Side-chain replacements in a minibinder against a STAS domain protein

The target is a STAS domain-containing protein from Micromonosporaceae.

Target sequence: MAFTGITRRAGDAVIGVDLAGELSGPDVVTLQTMIFEAIIEGSPDELIVDLGGVVFLGADGHRALVSGYVVAVEYGTTYRVVSARDQVLGTLRANQTSEMLADSRDLGALLLALLSRPAAGPA

Starting binder sequence: MKVPRRLFRLLKKVEKVSKMPMTKEEIEFLIEFISGLISLISKMMEKVKAAGSGEEEKKELEGYSYLKNKFTEIKNKLKQ

Modelled complex:
């Protein structure tokens, strides 16, 4: 499936990544690379990932967005995912990823721990 | 001058996570995550090559090559 993405300067230290189409399938690696590049090479204070043109968010697309958050936390970049609607918004809510919409730098350590998904220790 | 220091820190964190017990889905996610980093590093290496072949570019390519090799090694172990 194909998506289109445009990276643009959205403010002095703000980069926007505007996405459209379907975020699933093999093109997800391209999506991850775009987001990683915006954070790592661009080094903005804030990255805004705009899903306004996105009509479908698959599981792999969702993981790509979470991957961007992990990198953003490591780089100290505020990471915002905006304009999700319909199935896309439902997917973000169902996967408890509404916290990507929050500006919290401590969440990166938590997300890295979630990558390993250690079981809670016996109480 | 241009190889981000935080990419080396991210490598260390990925190495640590890769040694923890993981479900199949967590392993697949980590493989995808590492693949995205490898793709970015490859793209950055292409940009360095296009910029020139001087001492600065050679040094940058060595740094990116080290990172790419290490991430690839981790990815390969996870796929076993």
């Amino acid at each position: 499936m194909a998506f289109t993405g445009i990276t643009r300067r959205a403010g002095d230290a703000v980069i926007g990544v505007d996405l459209a189409g379907e975020l699933s399938g093999p093109d997800v690696v391209t999506l991850q690379t775009m987001i990683f590049e915006a954070i790592i090479e661009g080094s903005p204070d804030e990255l805004i990932v705009d899903l306004g043109g996105v009509v479908f968010l698959g599981a792999d697309g969702h993981r790509a967005l979470v991957s961007g958050y992990v990198v953003a936390v490591e780089y100290g970049t505020t990471y915002r995912v905006v304009s999700a609607r319909d199935q896309v918004l439902g997917t973000l809510r169902a996967n408890q990823t509404s916290e990507m919409l929050a500006d919290s730098r401590d969440l990166g350590a938590l997300l890295l721990a979630l990558l390993s998904r250690p079981a809670a220790g016996p109480a | 001058m241009k190889v981000p220091r935080r990419l080396f820190r991210l490598l260390k964190k990925v190495e640590k996570v890769s040694k923890m017990p993981m479900t199949k889905e967590e392993i697949e996610f980590l493989i995808e995550f590492i693949s995205g980093l490898i793709s970015l590093i490859s793209k950055m290496m292409e940009k360095v090559k296009a910029a020139g072949s001087g001492e600065e570019e050679k040094k940058e390519l060595e740094g990116y090559s080290y990172l790419k090799n290490k991430f690839t090694e981790i990815k390969n172990k996870l796929k076993q």

Every structure and outcome here is computed, and none is measured.

Problem: Would changing the binder's lysine 13 to arginine and proline 21 to phenylalanine make binding weaker or stronger?

Solution: Weaker, the prediction says. Arg13 keeps the salt bridge to target Glu74 and adds a hydrogen bond to target Arg105's backbone, while loop position 21 has no lasting contact either way. The contacts do not explain the loss. As after any losing trial, the replacements are dropped and the working design, the best so far, stands.

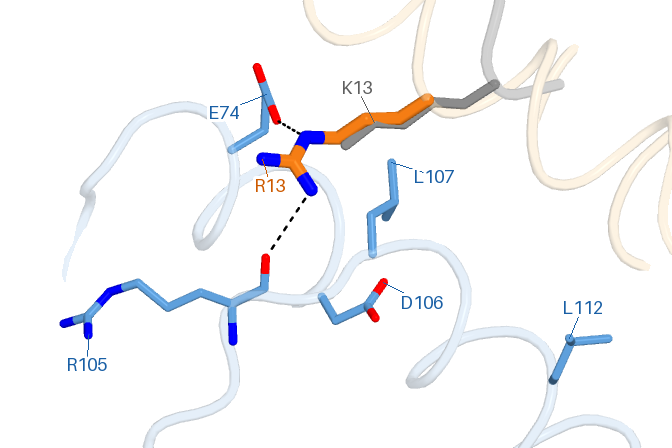
Binder lysine 13 (gray) to arginine (orange), with target Glu74 and Arg105 (blue). These views use one predicted model apiece and draw its polar contacts as dashes; the description keeps to bonds found in a majority of the models.

Problem: Are binder methionine 22 to tyrosine and leucine 37 to histidine predicted to strengthen or weaken binding?

Solution: They are predicted to weaken it greatly. His37 still meets target Phe36 and position 22 stays unengaged, but the binder shifts and its Glu26 leaves target Leu115. A polar ring may suit this hydrophobic patch poorly.

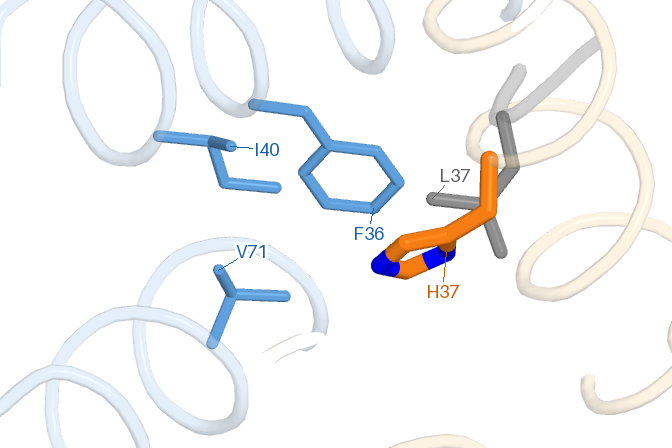
Binder leucine 37 to histidine, with target Phe36, Ile40 and Val71.

Problem: Which way does affinity move with binder lysine 13 to methionine and glutamate 26 to glutamine?

Solution: Sharply downward, as modelled. Met13 trades the salt bridge with target Glu74 for contact with target Val70. Gln26 gives up target Leu115 and Ser116, and binder Arg6 loses its hydrogen bond to target Tyr75. The missing positive charge plausibly contributes.

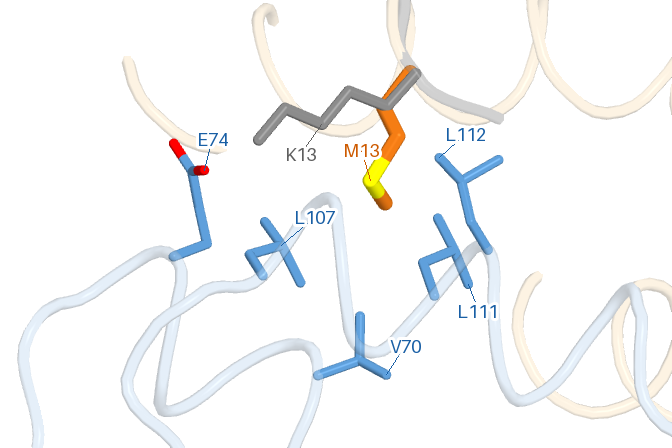
Binder lysine 13 to methionine, with target Val70 and Glu74.

Problem: Does the binder lose affinity with arginine 9 to tyrosine and leucine 37 to tyrosine?

Solution: Yes, much predicted affinity is lost. Arg9 pairs with target Glu74 and Leu37 rests against target Phe36, but the variant cannot be placed reliably, so its contacts offer no explanation.

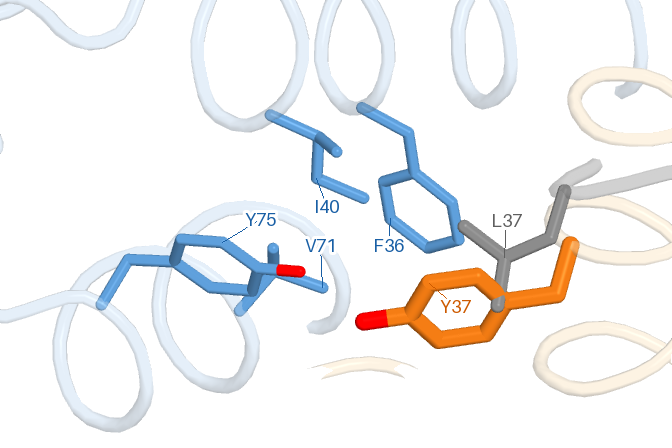
Binder leucine 37 to tyrosine, with target Phe36, Ile40 and Val71.

Problem: Can a binder with glutamate 26 to arginine and phenylalanine 29 to tyrosine out-bind the working design?

Solution: No, it is predicted to fall short. Tyr29 keeps target Arg63, reaches target Leu111 and hydrogen-bonds to target Ser67. Yet neither new residue holds target Leu115 as before, which may outweigh those gains.

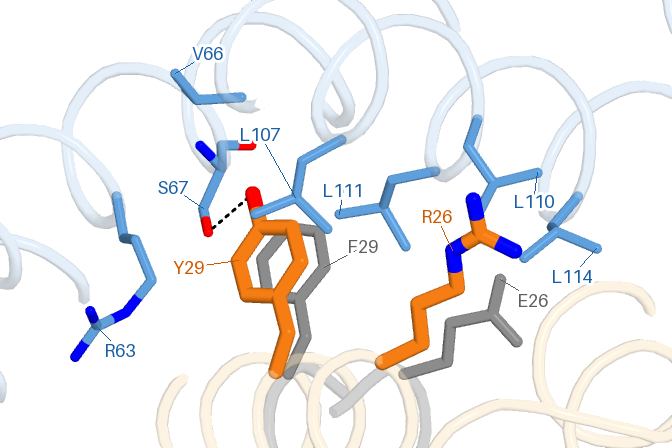
Binder phenylalanine 29 to tyrosine and glutamate 26 to arginine, with target Arg63, Ser67 and Leu111.

Problem: Would binder leucine 37 to phenylalanine and lysine 43 to methionine make binding weaker or stronger?

Solution: Weaker, by prediction. Phe37 extends beyond target Phe36 to Ile40 and Val71, but uncharged Met43 forfeits the salt bridge to target Glu37, and binder Glu26 and Phe29 leave target Leu115. The added hydrophobic contact apparently fails to compensate.

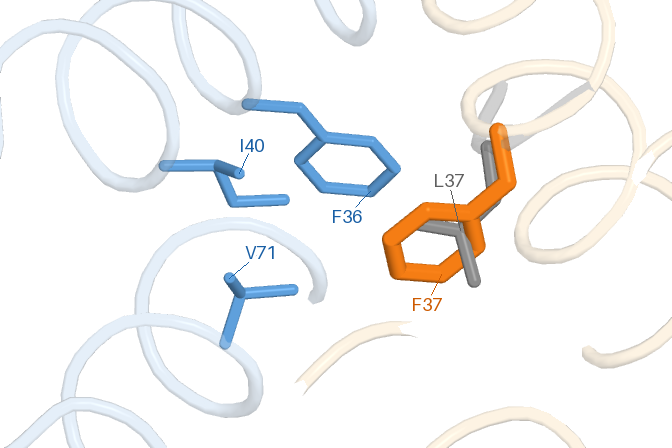
Binder leucine 37 to phenylalanine, with target Phe36, Ile40 and Val71.

Problem: Are binder leucine 40 to phenylalanine and leucine 67 to glutamine expected to strengthen or weaken binding?

Solution: They are expected to strengthen it, and both enter the working design. Phe40 meets target Phe36, Glu37 and Ile40 as leucine does, perhaps covering them more fully, while position 67 has no stable contact. Binder Arg6 gains hydrogen bonds to target Ser43 and the Ile40 backbone, though binder Leu10 and Phe29 loosen from target Glu74 and Leu115, respectively. Neither replacement can be credited alone.

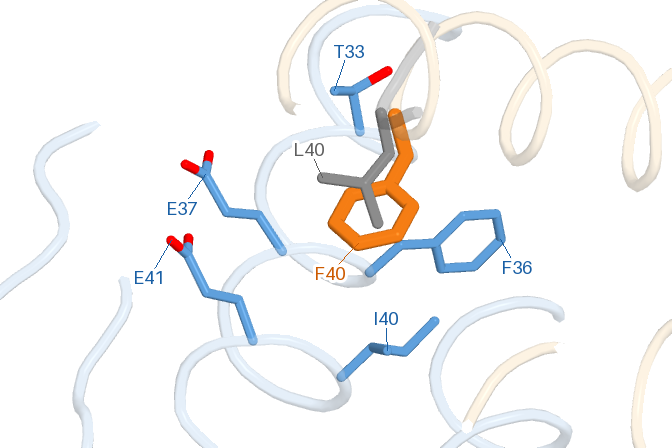
Binder leucine 40 to phenylalanine, with target Phe36, Glu37 and Ile40.

Problem: Which way does affinity move with binder leucine 10 to glycine and methionine 44 to tyrosine?

Solution: Steeply downward, as computed. Tyr44 keeps target Glu41 but loses Glu37, and salt bridges vanish from binder Arg9 to target Glu74 and from binder Lys47 to target Glu37. Flexible glycine may also destabilize the binder's first helix.

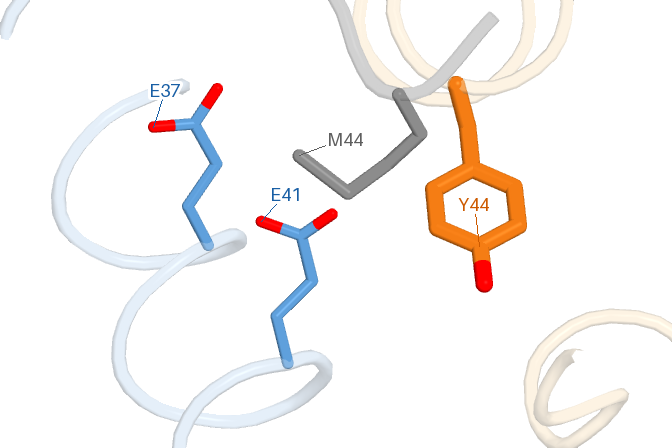
Binder methionine 44 to tyrosine, with target Glu37 and Glu41.

Problem: Does the binder lose affinity with methionine 22 to arginine and lysine 47 to alanine?

Solution: Yes, a loss is predicted. Arg22 only grazes target Leu114, while short, neutral Ala47 cannot reproduce lysine's salt bridges to target Glu37 and Glu41, a likely cost.

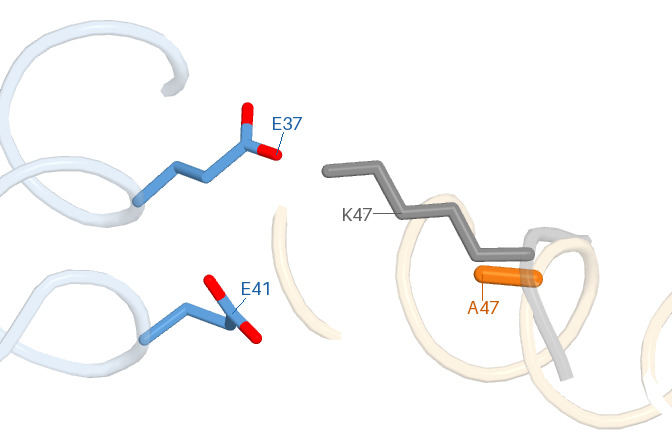
Binder lysine 47 to alanine, with target Glu37 and Glu41.

Problem: Can a binder with arginine 6 to lysine and lysine 16 to arginine out-bind the working design?

Solution: Yes, it is predicted to, and both replacements are kept. Lys6 preserves the hydrogen bonds to target Ile40, Ser43 and Tyr75 and now also leans against Ile40. Where Lys16 merely brushes target Pro118, the longer Arg16 hydrogen-bonds to target Arg117's backbone and meets Ala119. These gains may offset binder Arg9's lost salt bridge to target Glu74.

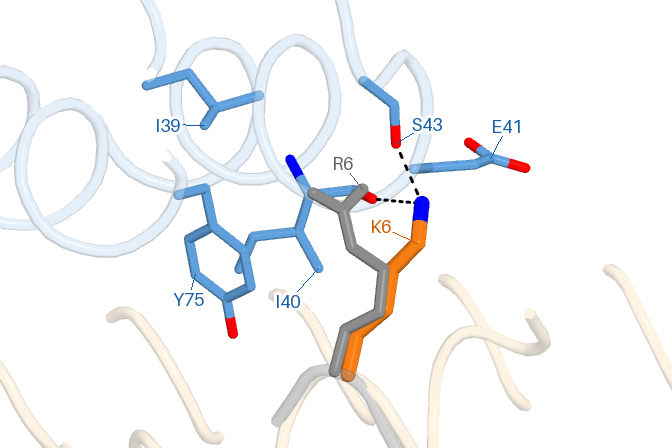
Binder arginine 6 to lysine, with target Ile40, Ser43 and Tyr75.

Problem: Would binder arginine 16 to lysine and methionine 20 to arginine make binding weaker or stronger?

Solution: Weaker, as modelled. Lys16 releases target Arg117 and Ala119, and Arg20 loses methionine's contact with target Leu114, although binder Arg9 regains its salt bridge. This fits a useful role for Arg16 without isolating it.

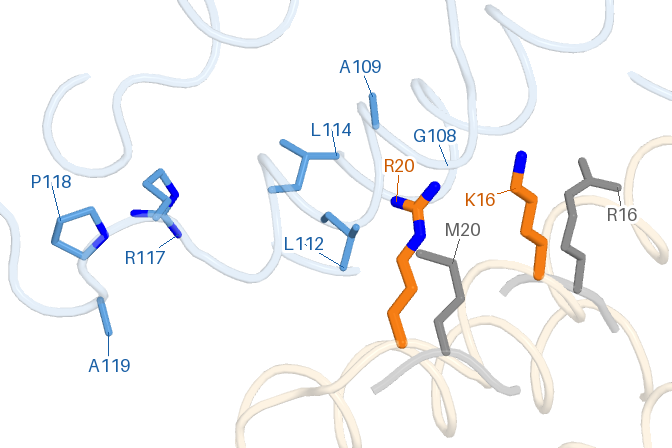
Binder methionine 20 to arginine and arginine 16 to lysine, with target Leu114, Arg117 and Ala119.

Problem: Are binder lysine 13 to leucine and glutamate 32 to aspartate predicted to strengthen or weaken binding?

Solution: They are predicted to weaken it severely. Leu13 cannot form a salt bridge with target Glu74, again suggesting that charge matters here. The shorter Asp32 keeps the salt bridge to target Arg63 but no longer lies against that residue.

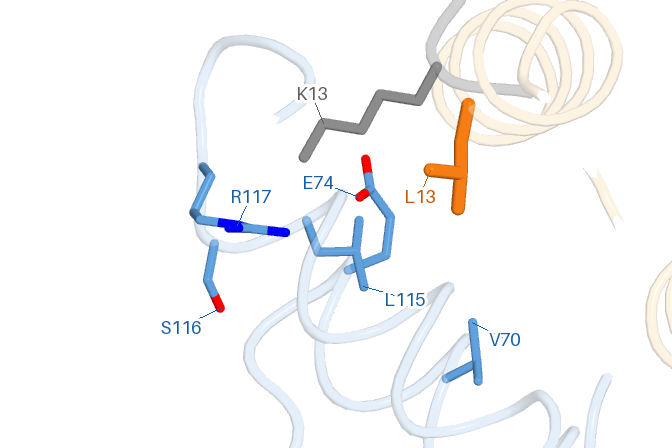
Binder lysine 13 to leucine, with target Val70 and Glu74.

Problem: Which way does affinity move with binder glutamate 25 to tryptophan and phenylalanine 29 to isoleucine?

Solution: Downward, by prediction. Trp25 exchanges contact with target Leu107 for glancing touches. Ile29 sits among target leucines but loses target Arg63, Val66 and Gly108, probably lacking the ring's reach. Binder Lys6 also loses hydrogen bonds to target Ile40 and Ser43.

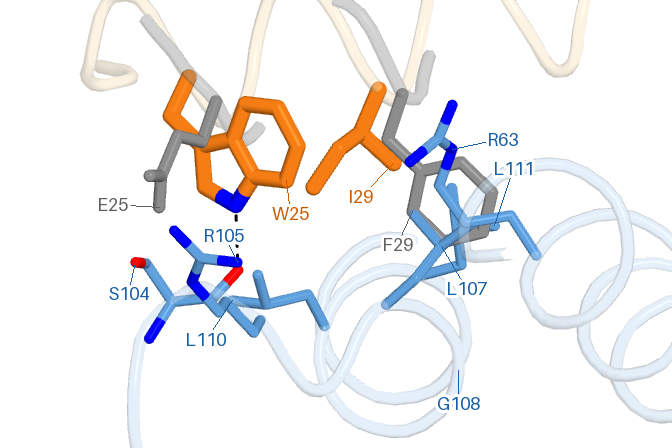
Binder phenylalanine 29 to isoleucine and glutamate 25 to tryptophan, with target Arg63, Leu107 and Leu111.

Problem: Does the binder lose affinity with valine 3 to asparagine and phenylalanine 33 to glutamine?

Solution: Yes, the predicted loss is large, and no dependable bound arrangement emerges. In the working design, Val3 touches target Glu41 and Phe33 nestles among target Phe36, Ser67, Val70, Val71 and Leu115. Polar glutamine presumably suits that mostly hydrophobic site badly.

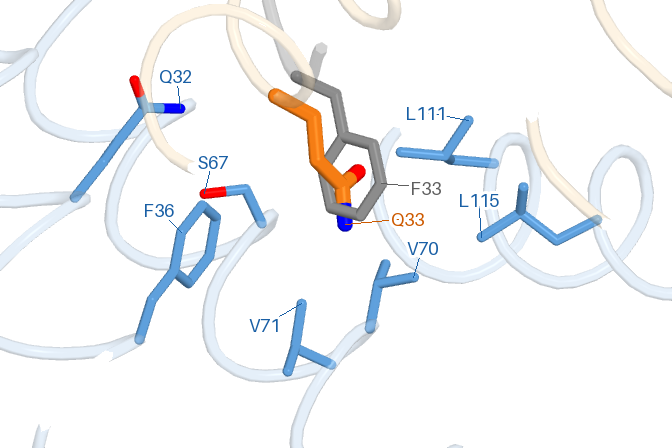
Binder phenylalanine 33 to glutamine, with target Phe36, Val70 and Val71.

Problem: Can a binder with valine 17 to alanine and serine 35 to isoleucine out-bind the working design?

Solution: Yes, as modelled, and both replacements carry forward. Ala17 retains contact with target Leu114, and Ile35 newly skims target Val29. Binder Arg9 recovers its salt bridge to target Glu74 and binder Ser39 gains a hydrogen bond to target Thr33, so the benefit may be indirect.

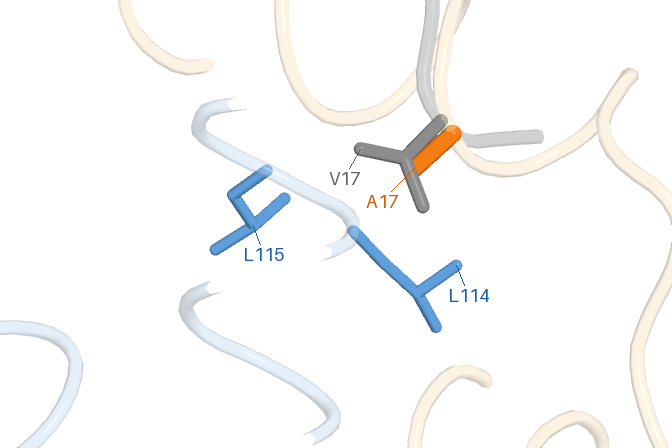
Binder valine 17 to alanine, with target Leu114 and Leu115.

Problem: Would binder leucine 10 to isoleucine and phenylalanine 40 to lysine make binding weaker or stronger?

Solution: Far weaker, by prediction, with the variant's placement uncertain. Leu10 adjoins target Glu74, and Phe40 covers target Phe36, Glu37 and Ile40. Lysine would bring a charge against largely hydrophobic surface, a plausible penalty.

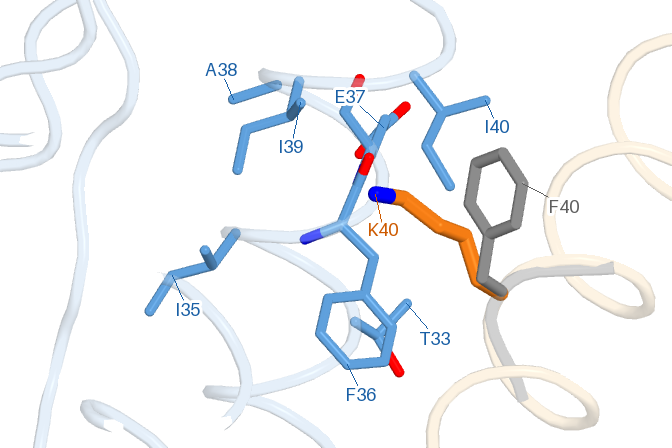
Binder phenylalanine 40 to lysine, overlaid on the working design's pose, with target Phe36, Glu37 and Ile40.

Problem: Are binder lysine 13 to glutamate and phenylalanine 29 to tryptophan expected to strengthen or weaken binding?

Solution: They are expected to weaken it greatly. Glu13 puts a negative charge beside target Glu74, probably turning attraction into repulsion. Trp29 hydrogen-bonds to target Ser67 but loses target Leu107.

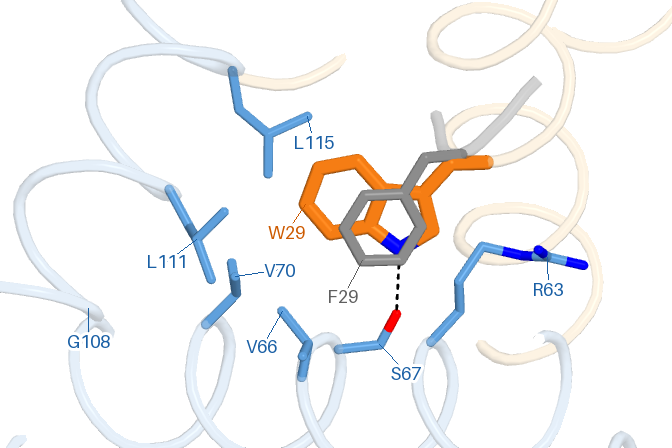
Binder phenylalanine 29 to tryptophan, with target Arg63, Val66, Ser67 and Leu111.

The best design overall is predicted to bind far better than the start. It carries arginine 6 to lysine, lysine 16 to arginine, valine 17 to alanine, serine 35 to isoleucine, leucine 40 to phenylalanine and leucine 67 to glutamine.

Final binder sequence: MKVPRKLFRLLKKVERASKMPMTKEEIEFLIEFIIGLISFISKMMEKVKAAGSGEEEKKELEGYSYQKNKFTEIKNKLKQ

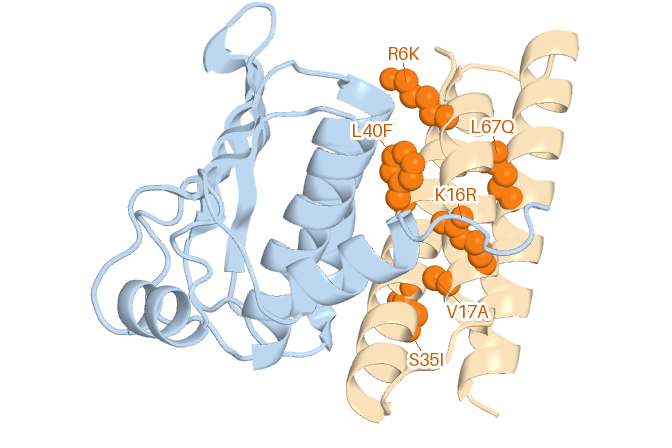
The final complex, with the target pale blue, the binder pale orange and side chains that differ from the start as orange spheres.

Because replacements come in pairs, preferences at single positions are inferences. The predictions favor a hydrophobic face on the binder's second helix: Phe29 against target Arg63, Val66 and Leu111; Phe33 against target Phe36, Val70 and Val71; Leu37 against target Phe36; and Phe40 against target Phe36 and Ile40.

Around that face, they favor complementary charges, with binder Arg9 and Lys13 facing target Glu74, binder Lys43 and Lys47 facing the target's Glu37 and Glu41 patch, and binder Glu32 facing target Arg63. At the edges they favor long hydrogen-bond donors, binder Lys6 for target Ser43 and binder Arg16 for target Arg117's backbone. They disfavor removing or reversing the binder's paired charges, polar side chains at its positions 33 and 40, rings at 37, departures from phenylalanine at 29, and glycine at helical position 10.